Mutating a minibinder against a Streptomyces peptidoglycan endopeptidase

Target, peptidoglycan endopeptidase from an unclassified Streptomyces (possibly a single domain): MGLPENDPSESDPPMKKDPKKEAPKSRAKPVVAFARAQLGKPYVWGGTGPRGYDCSGLVMRAWEKAGVQLPRTTWGQVKAGRATTRGKLVPGDLIISNNGGHVQLYIGDGKVIHAPGKGRTVTTAPLPDPSGVDSYRHITP

Starting minibinder: SNNENLSPEQIERKLKLYIKLYYELKKEIKDMRDNGKLKTEEDREMFRQMKEYLKMLEAEIIRLLRKRAAQ

Here is the predicted structure of the unmutated complex.
Amino acid sequence: MGLPENDPSESDPPMKKDPKKEAPKSRAKPVVAFARAQLGKPYVWGGTGPRGYDCSGLVMRAWEKAGVQLPRTTWGQVKAGRATTRGKLVPGDLIISNNGGHVQLYIGDGKVIHAPGKGRTVTTAPLPDPSGVDSYRHITP
Amino acid sequence: SNNENLSPEQIERKLKLYIKLYYELKKEIKDMRDNGKLKTEEDREMFRQMKEYLKMLEAEIIRLLRKRAAQ
Repeated sequence: MGLPENDPSESDPPMKKDPKKEAPKSRAKPVVAFARAQLGKPYVWGGTGPRGYDCSGLVMRAWEKAGVQLPRTTWGQVKAGRATTRGKLVPGDLIISNNGGHVQLYIGDGKVIHAPGKGRTVTTAPLPDPSGVDSYRHITP
Repeated sequence: SNNENLSPEQIERKLKLYIKLYYELKKEIKDMRDNGKLKTEEDREMFRQMKEYLKMLEAEIIRLLRKRAAQ
């Protein structure tokens, strides 16, 4: 489920050199911080907070903290940003699974935060089994 | 828009899932309305968001049904 996105029409001549630096500011820090603050809140289907969330509502509200408006639904979010791979996940990336039925937010160290389903609460979990993943999405502010 | 190449099997799996979710969400909306779960402004906003999500889910189900019929 890849998304052709970039415009390759730019030809960019070589630049001088760059000082190495610039660790990119983590634009996902407020996203992950928001998601962590929601731990323990109940799953509420259709919910977008603040008292309870469904899976895509949690992710949508988290990315609002970085100024990004994601689609409300998993079938919209599966097209958001750019495709990435499991080996290139960075915090803030989305994992879409179960035929578009679920989304989780990657938080680093092989872990996600998500609202997992009715009767449960927002929680951390390991990355899901790759066989159930539809798409990995990299979101940029 | 959508990736245009959903297989018939992917369409069927999505339809089964989304129809199930639709009825479950309808039931939760009814429960909130009938059992006094709309007491705060936050509750009422959540209820409104749930109803909007139900409409989006219905629209996606209809879209998938049309894709199935076009195969």

The structures and binding outcomes described here are all predictions, with no experimental measurement behind them.

Candidate 1. L17N/E42R was predicted to diminish binding, and the starting design stayed as the template. On the binder's first helix, L17 had only grazed the target's N98, N99 and G101. On its second helix, E42 had rested against the target's P50 and R51, forming a salt bridge with the latter. The candidate could not be placed reliably on the target. Setting one arginine against another plausibly caused repulsion, though L17N may also have contributed.

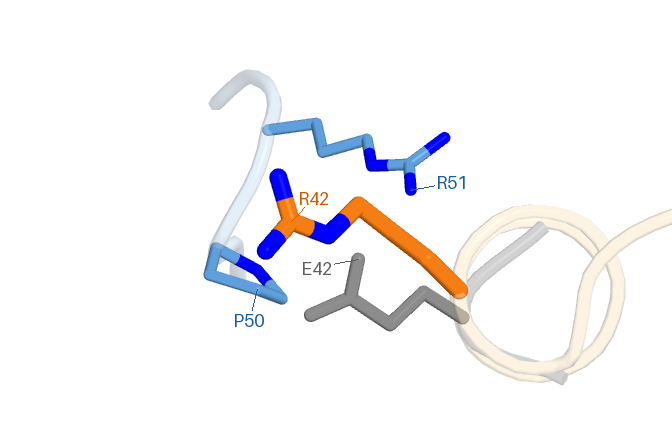
E42R overlaid on the template's pose near target P50 and R51, with the old side chain gray, the new one orange and target residues blue. Here and below, any dashes link polar atoms that lie close in one sampled model; the description keeps to bonds found in a majority of the models.

Candidate 2. Y18F/M46E came out far ahead in the prediction and became the template. Without its hydroxyl, the first-helix ring at position 18 still lay against the target's W75 and also reached G100. On the second helix, E46 kept the methionine's contact with target V44 and added a salt bridge to R51, already the partner of two binder acids. Binder M50 lost contact with target G46, and binder Y53 with T73. A less polar ring and an extra charge pair were both plausible gains, but their shares could not be separated.

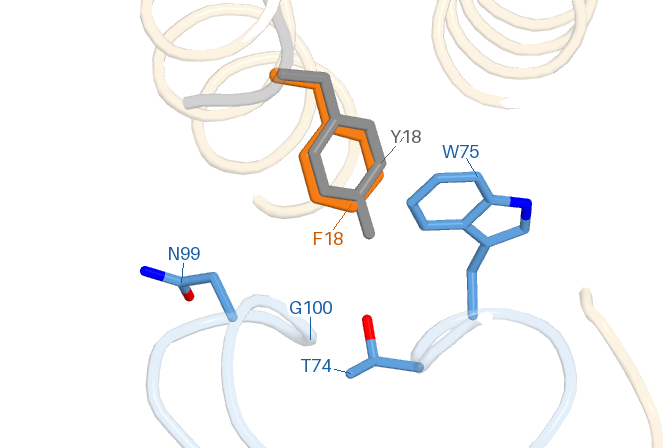
Y18F beside the target's W75, N99 and G100.

Candidate 3. E28D/Y53F was predicted to diminish binding and was not kept. The shorter acid at position 28, on the first helix, preserved the salt bridge to target K118 and hydrogen-bonded to W45 where glutamate had packed against it. On the second helix, F53 retained the target's G46, R72 and W75, left W45 and picked up M1 and T73. Both mutations gave up packing on W45, which may have outweighed the new contacts.

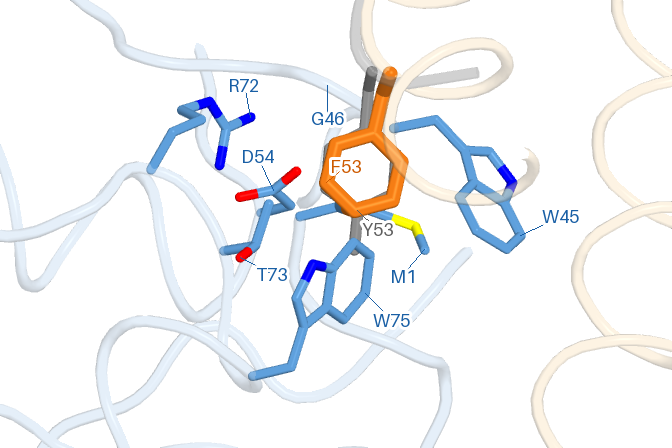
Y53F among the target's M1, W45, G46, R72, T73 and W75.

Candidate 4. With D43A/L57F, predicted binding diminished sharply, so the template stood. Both positions lay on the second helix, where D43 had formed a salt bridge with target R51 and L57 had leaned on target W75. No dependable bound arrangement emerged. Alanine removed a charge pair and phenylalanine may have crowded the tryptophan, but neither was tested alone.

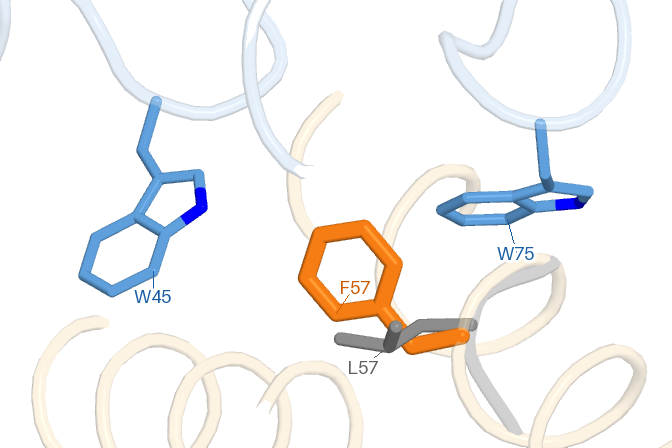
L57F overlaid on the template's pose, with target W45 and W75.

Candidate 5. E28D/E46Q came out behind in the prediction and was set aside. D28 again paired with the target's K118 but no longer packed on W45. Q46 stayed against target V44 and hydrogen-bonded to the backbone of W45, yet, being neutral, it could not keep the salt bridge to R51. Either loss could have accounted for the decline.

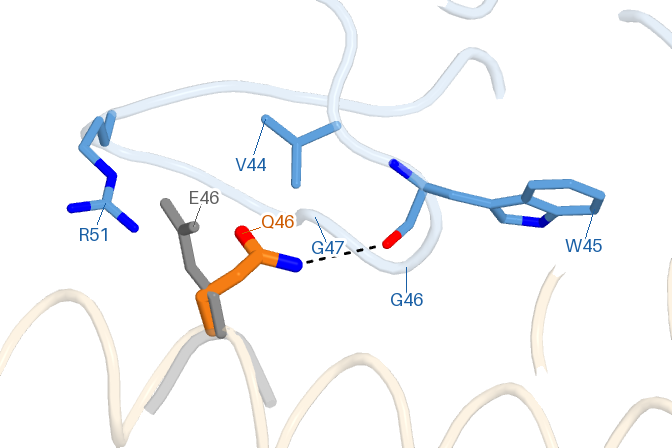
E46Q near the target's V44, W45 and R51.

Candidate 6. M56L left predicted binding about level, and the template kept its methionine. Leucine at this second-helix position lay against the target's R72 and T73 just as methionine had, while binder Q49 gained a hydrogen bond to the backbone of target G49. Either medium-sized hydrophobic side chain seemed able to cover this patch.

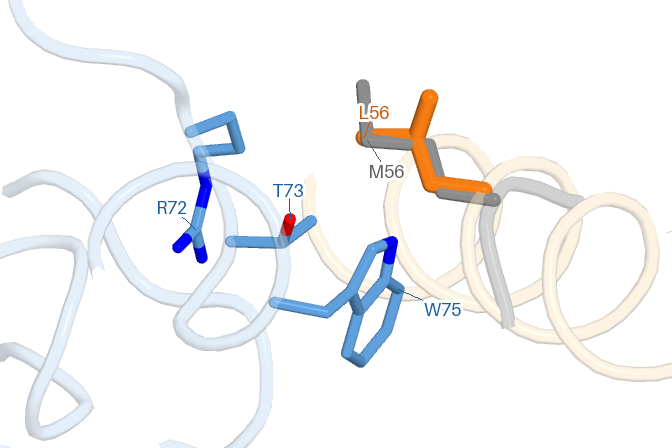
M56L beside the target's R72, T73 and W75.

Candidate 7. E24K/Q49F fell far behind in the prediction and was dropped. E24, on the first helix, had rested on target W45. Q49, on the second, had hydrogen-bonded to both the side chain and the backbone of target T48, in a glycine-rich loop. The candidate's position on the target was uncertain. Phenylalanine could not supply those hydrogen bonds, and lysine added positive charge to the helix facing target K118, so both mutations were possible causes.

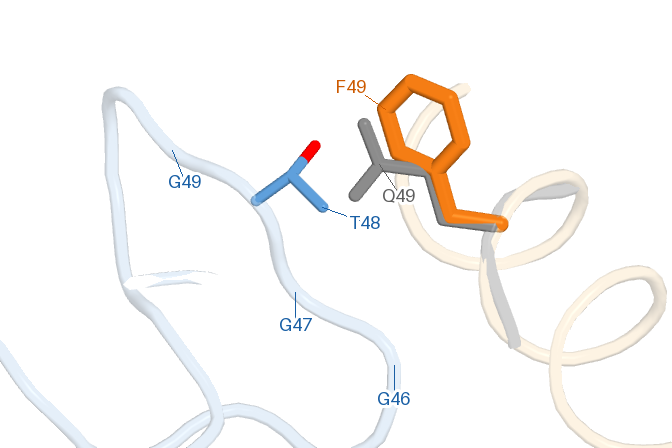
Q49F overlaid on the template's pose along target G46, G47, T48 and G49.

Candidate 8. L25Q made little difference to predicted binding and was not adopted. Glutamine at this first-helix position packed against the target's W45, as leucine had. An amide can lie against an aromatic ring, and this contact apparently did not require a purely hydrophobic side chain.

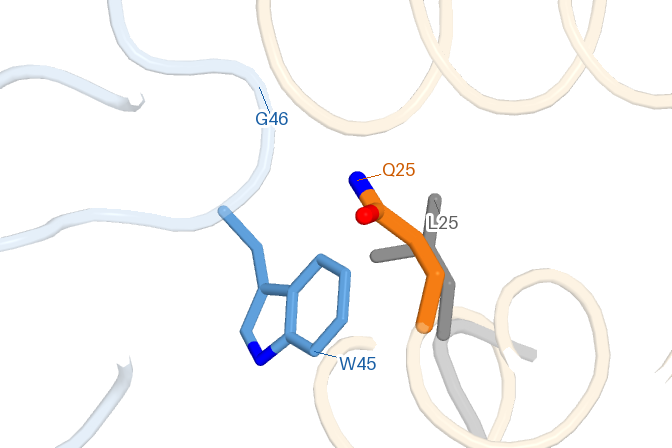
L25Q next to the target's W45 and G46.

Candidate 9. L25Q/D43E also finished about even in the prediction, leaving the template unchanged. Here Q25 both packed on and hydrogen-bonded to target W45, and binder M50 reached that ring too. The longer E43 lost the salt bridge to target R51 and found no stable partner. Since L25Q alone had been neutral, D43E seemed to cost little, perhaps because binder E46 also paired with R51 or because the new W45 contacts compensated.

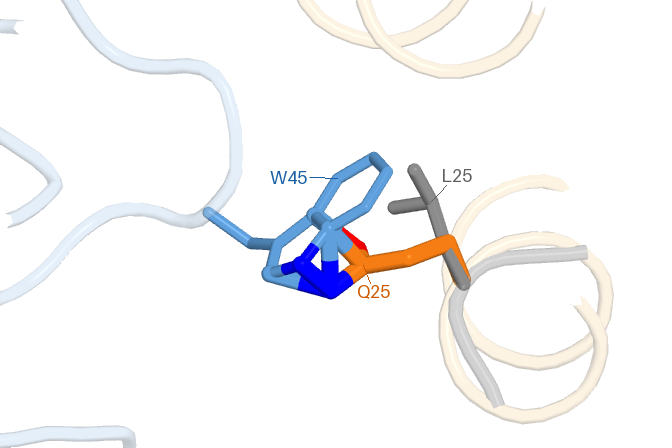
L25Q with the target's W45.

Candidate 10. L25I/E28W was predicted to diminish binding greatly and was discarded. In the template, both positions had packed on target W45, and E28 had also formed the salt bridge to K118. The candidate had no trustworthy placement. Tryptophan removed that charge pair and added considerable bulk, while isoleucine branched close to the helix backbone, and either could have spoiled the fit around W45.

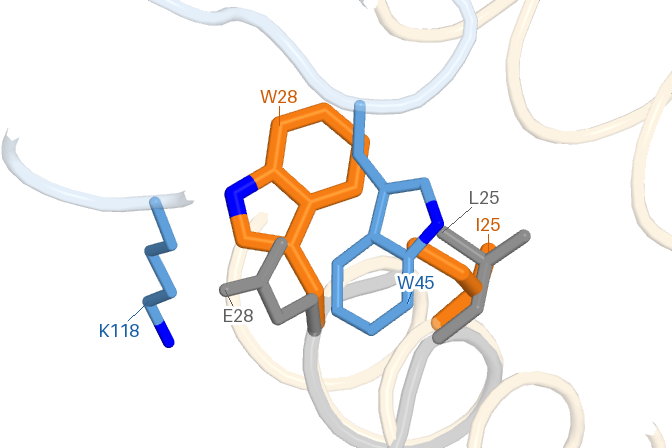
L25I/E28W overlaid on the template's pose, with target W45 and K118.

Candidate 11. L25N was predicted to boost binding and became the template. Asparagine still lay against target W45, although binder E24 lost its contact with that ring. On the other helix, binder Q49 gained packing on target T48 and a hydrogen bond to the backbone of G49. Since glutamine had brought no gain, polarity alone was an unlikely explanation. The shorter side chain may have let the binder settle differently against the loop.

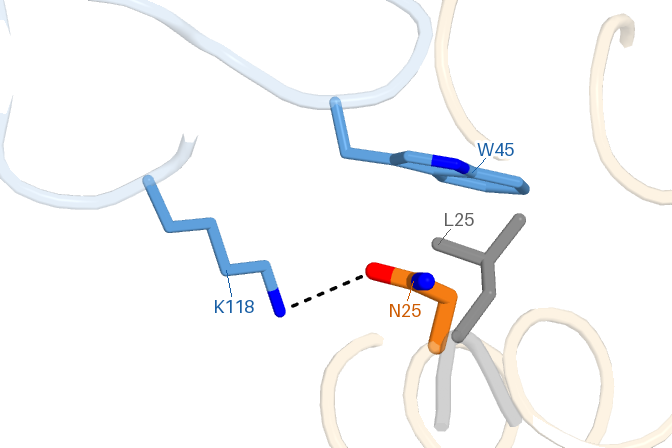
L25N near the target's W45 and K118.

Candidate 12. N25L/Q49S came out far behind in the prediction, so N25 and Q49 stayed. The restored leucine packed on target W45. Serine hydrogen-bonded to the backbone of target G46 but gave up all of glutamine's contacts with T48 and G49, and binder D43 lost its salt bridge to R51. Undoing the previous gain presumably explained part of the drop. Its size suggested a further cost from serine, which seemed too short to reach along the loop.

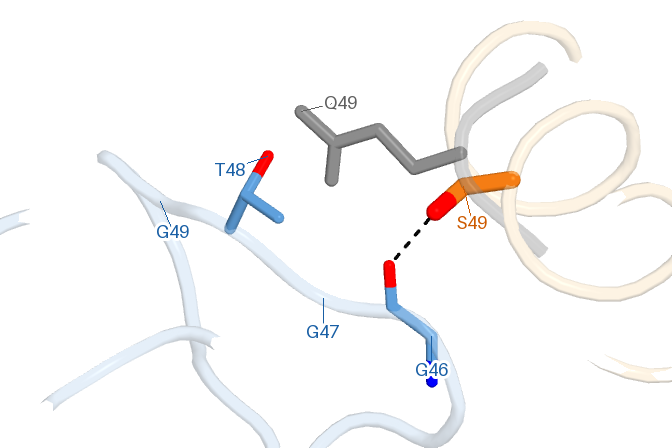
Q49S beside the target's G46, G47, T48 and G49.

Candidate 13. For F18M/E42Q the prediction was of greatly diminished binding, and the template held. M18 still touched target W75 but offered no aromatic ring. Q42 lay against target P50 and R51, where E42 had touched R51 alone, but carried no charge to complement the arginine. Binder E46 lost target V44, while binder E24 and E28 gained packing on W45. These shifts did not clearly explain so large a decline, or show which mutation drove it.

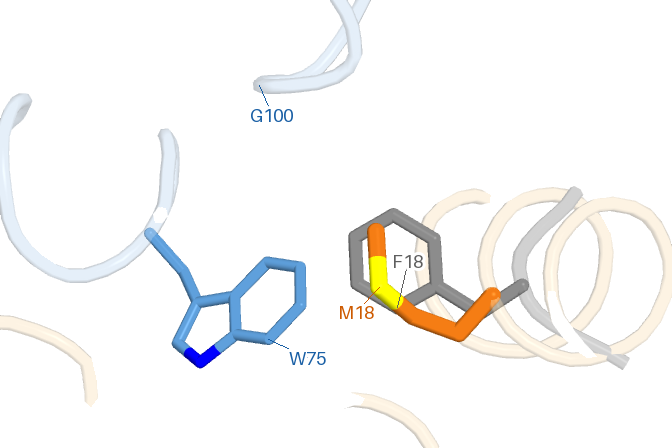
F18M with the target's W75 and G100.

Candidate 14. F18L/E28R came out behind in the prediction and was not carried forward. Leucine kept the contact with target W75. R28 packed on target W45, but the charge reversal ended the salt bridge with K118, and binder R13 lost contact with target N99. The missing charge pair and the missing aromatic ring were both reasonable explanations.

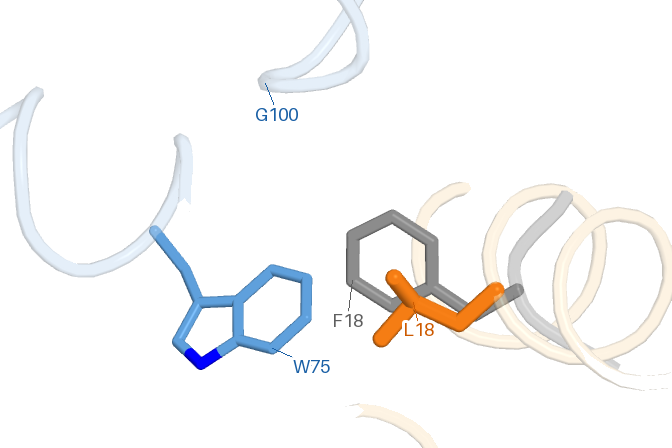
F18L with the target's W75 and G100.

Candidate 15. T40V/E60D was predicted to diminish binding, leaving the template in place. T40, in the loop between the binder's helices, had only brushed target R51, and valine made no lasting contact. D60, on the second helix, kept target W75 and added a hydrogen bond to T73. The binder also shifted, so that its K14, E24 and R63 gained packing on target N99, W45 and W75, respectively, while its E46, M56 and L57 lost V44, T73 and W75. The new contacts apparently did not make up for the second helix's earlier fit.

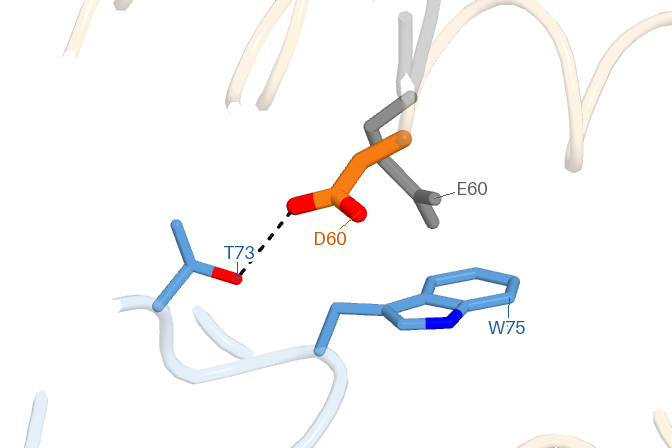
E60D beside the target's T73 and W75.

Candidate 16. E46Y on its own was predicted to diminish binding severely and was rejected. Glutamate had packed on target V44 and formed a salt bridge with R51, whereas the tyrosine candidate could not be positioned with any certainty. Lost charge was probably only part of the reason, since candidates with neutral methionine or glutamine here had still docked. The large, rigid ring may not have fitted against these target loops.

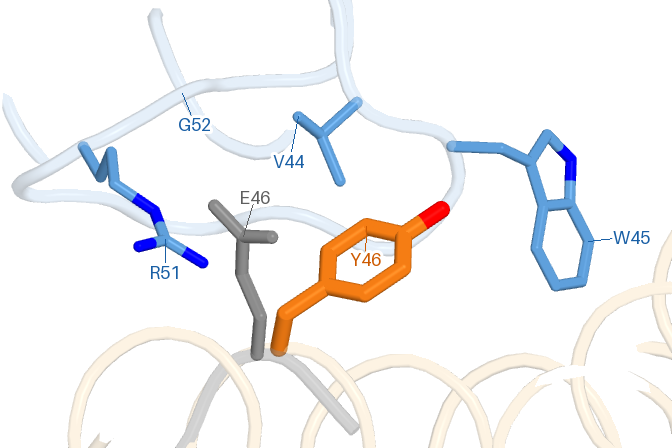
E46Y overlaid on the template's pose near target V44, W45, R51 and G52.

Candidate 17. L17T/L21M came out ahead in the prediction and became the template. T17 remained marginal, just skimming the target's N98, N99 and G101. One turn along the first helix, M21 reached target W45, which L21 had not steadily touched in the previous template, and binder E24 and E28 also gained packing there. Binder K14 traded its hydrogen bond to the backbone of target N99 for packing, while binder E46 and Q49 lost packing on V44 and T48. Fuller coverage of W45 by a flexible methionine was a plausible reason for the gain, though L17T may have shared in it.

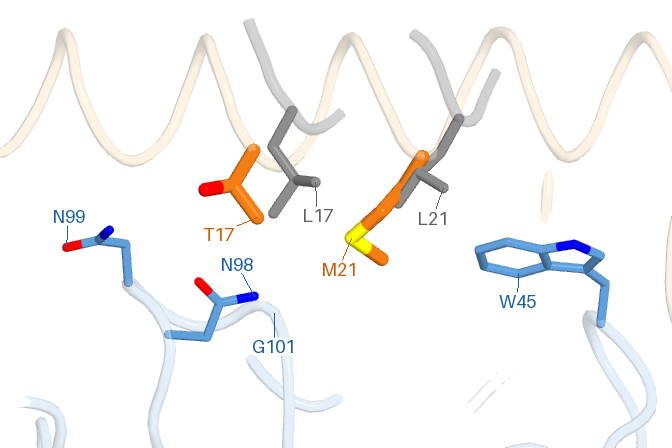
L17T/L21M with the target's W45, N98, N99 and G101.

Candidate 18. M21Q/E60R was predicted to diminish binding sharply and was not retained. Binder M21 had rested on target W45 and binder E60 on target W75, so the mutations touched both tryptophans at once. No reliable complex was obtained. Glutamine made one contact more polar and arginine reversed the charge at the other, and their effects could not be told apart.

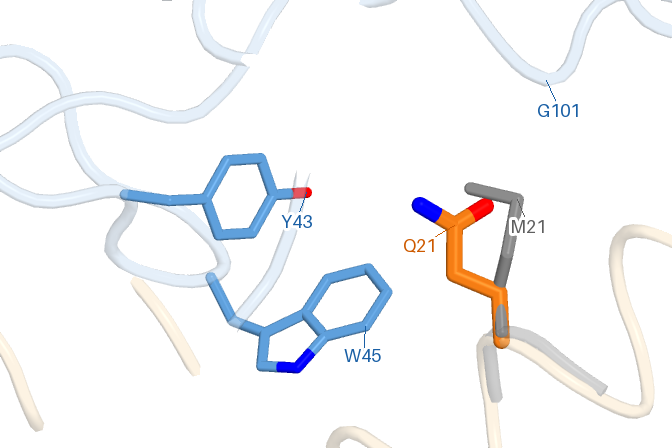
M21Q overlaid on the template's pose near target Y43, W45 and G101.

Candidate 17 was the best design overall. It carried L17T/Y18F/L21M/L25N/M46E, came out far ahead of the starting design in the prediction and had a confidently modelled interface.

Final minibinder: SNNENLSPEQIERKLKTFIKMYYENKKEIKDMRDNGKLKTEEDREEFRQMKEYLKMLEAEIIRLLRKRAAQ

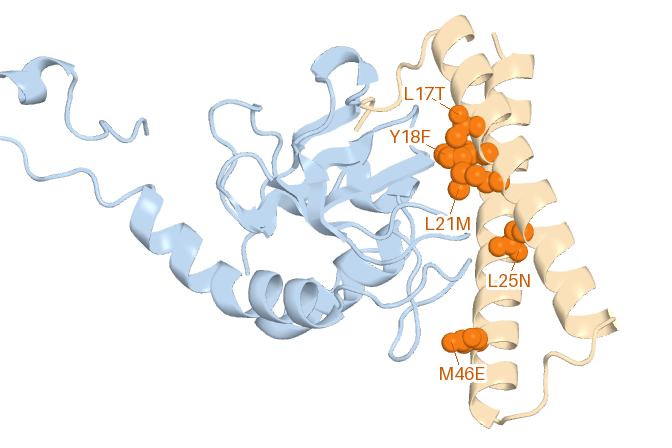
The whole final complex, with the target pale blue, the binder pale orange and side chains that differ from the start shown as orange spheres.

The predictions favored a binder that covered the target's two tryptophans. Target W45 was met by binder M21, E24, N25, E28 and M50. The clearest lesson there was a short amide at 25, the only mutation that boosted predicted binding alone, while methionine at 21 gained as part of a pair. Target W75 was met by binder F18, Y53, L57 and E60, with the best results coming from phenylalanine at 18 and the original residues at the other three. Nearby, methionine and leucine at binder position 56 served equally against target R72 and T73.

Around these rings, the predictions favored complementary charges and polar side chains with enough reach. Binder E42, D43 and E46 surrounded target R51, although the salt bridge from 43 appeared dispensable. Glutamate at 28 paired with target K118 while also lying against W45. Glutamine at 49 hydrogen-bonded to target T48, and binder R13 and K14 met target N99.

The predictions disfavored tyrosine at binder position 46 most directly. Other warnings came from paired mutations and were less certain: new aromatic bulk at 28, 49 or 57, positive charge in place of the acids at 24, 28, 42 or 60, shorter side chains at 28, 49 or 60, and loss of the ring at 18.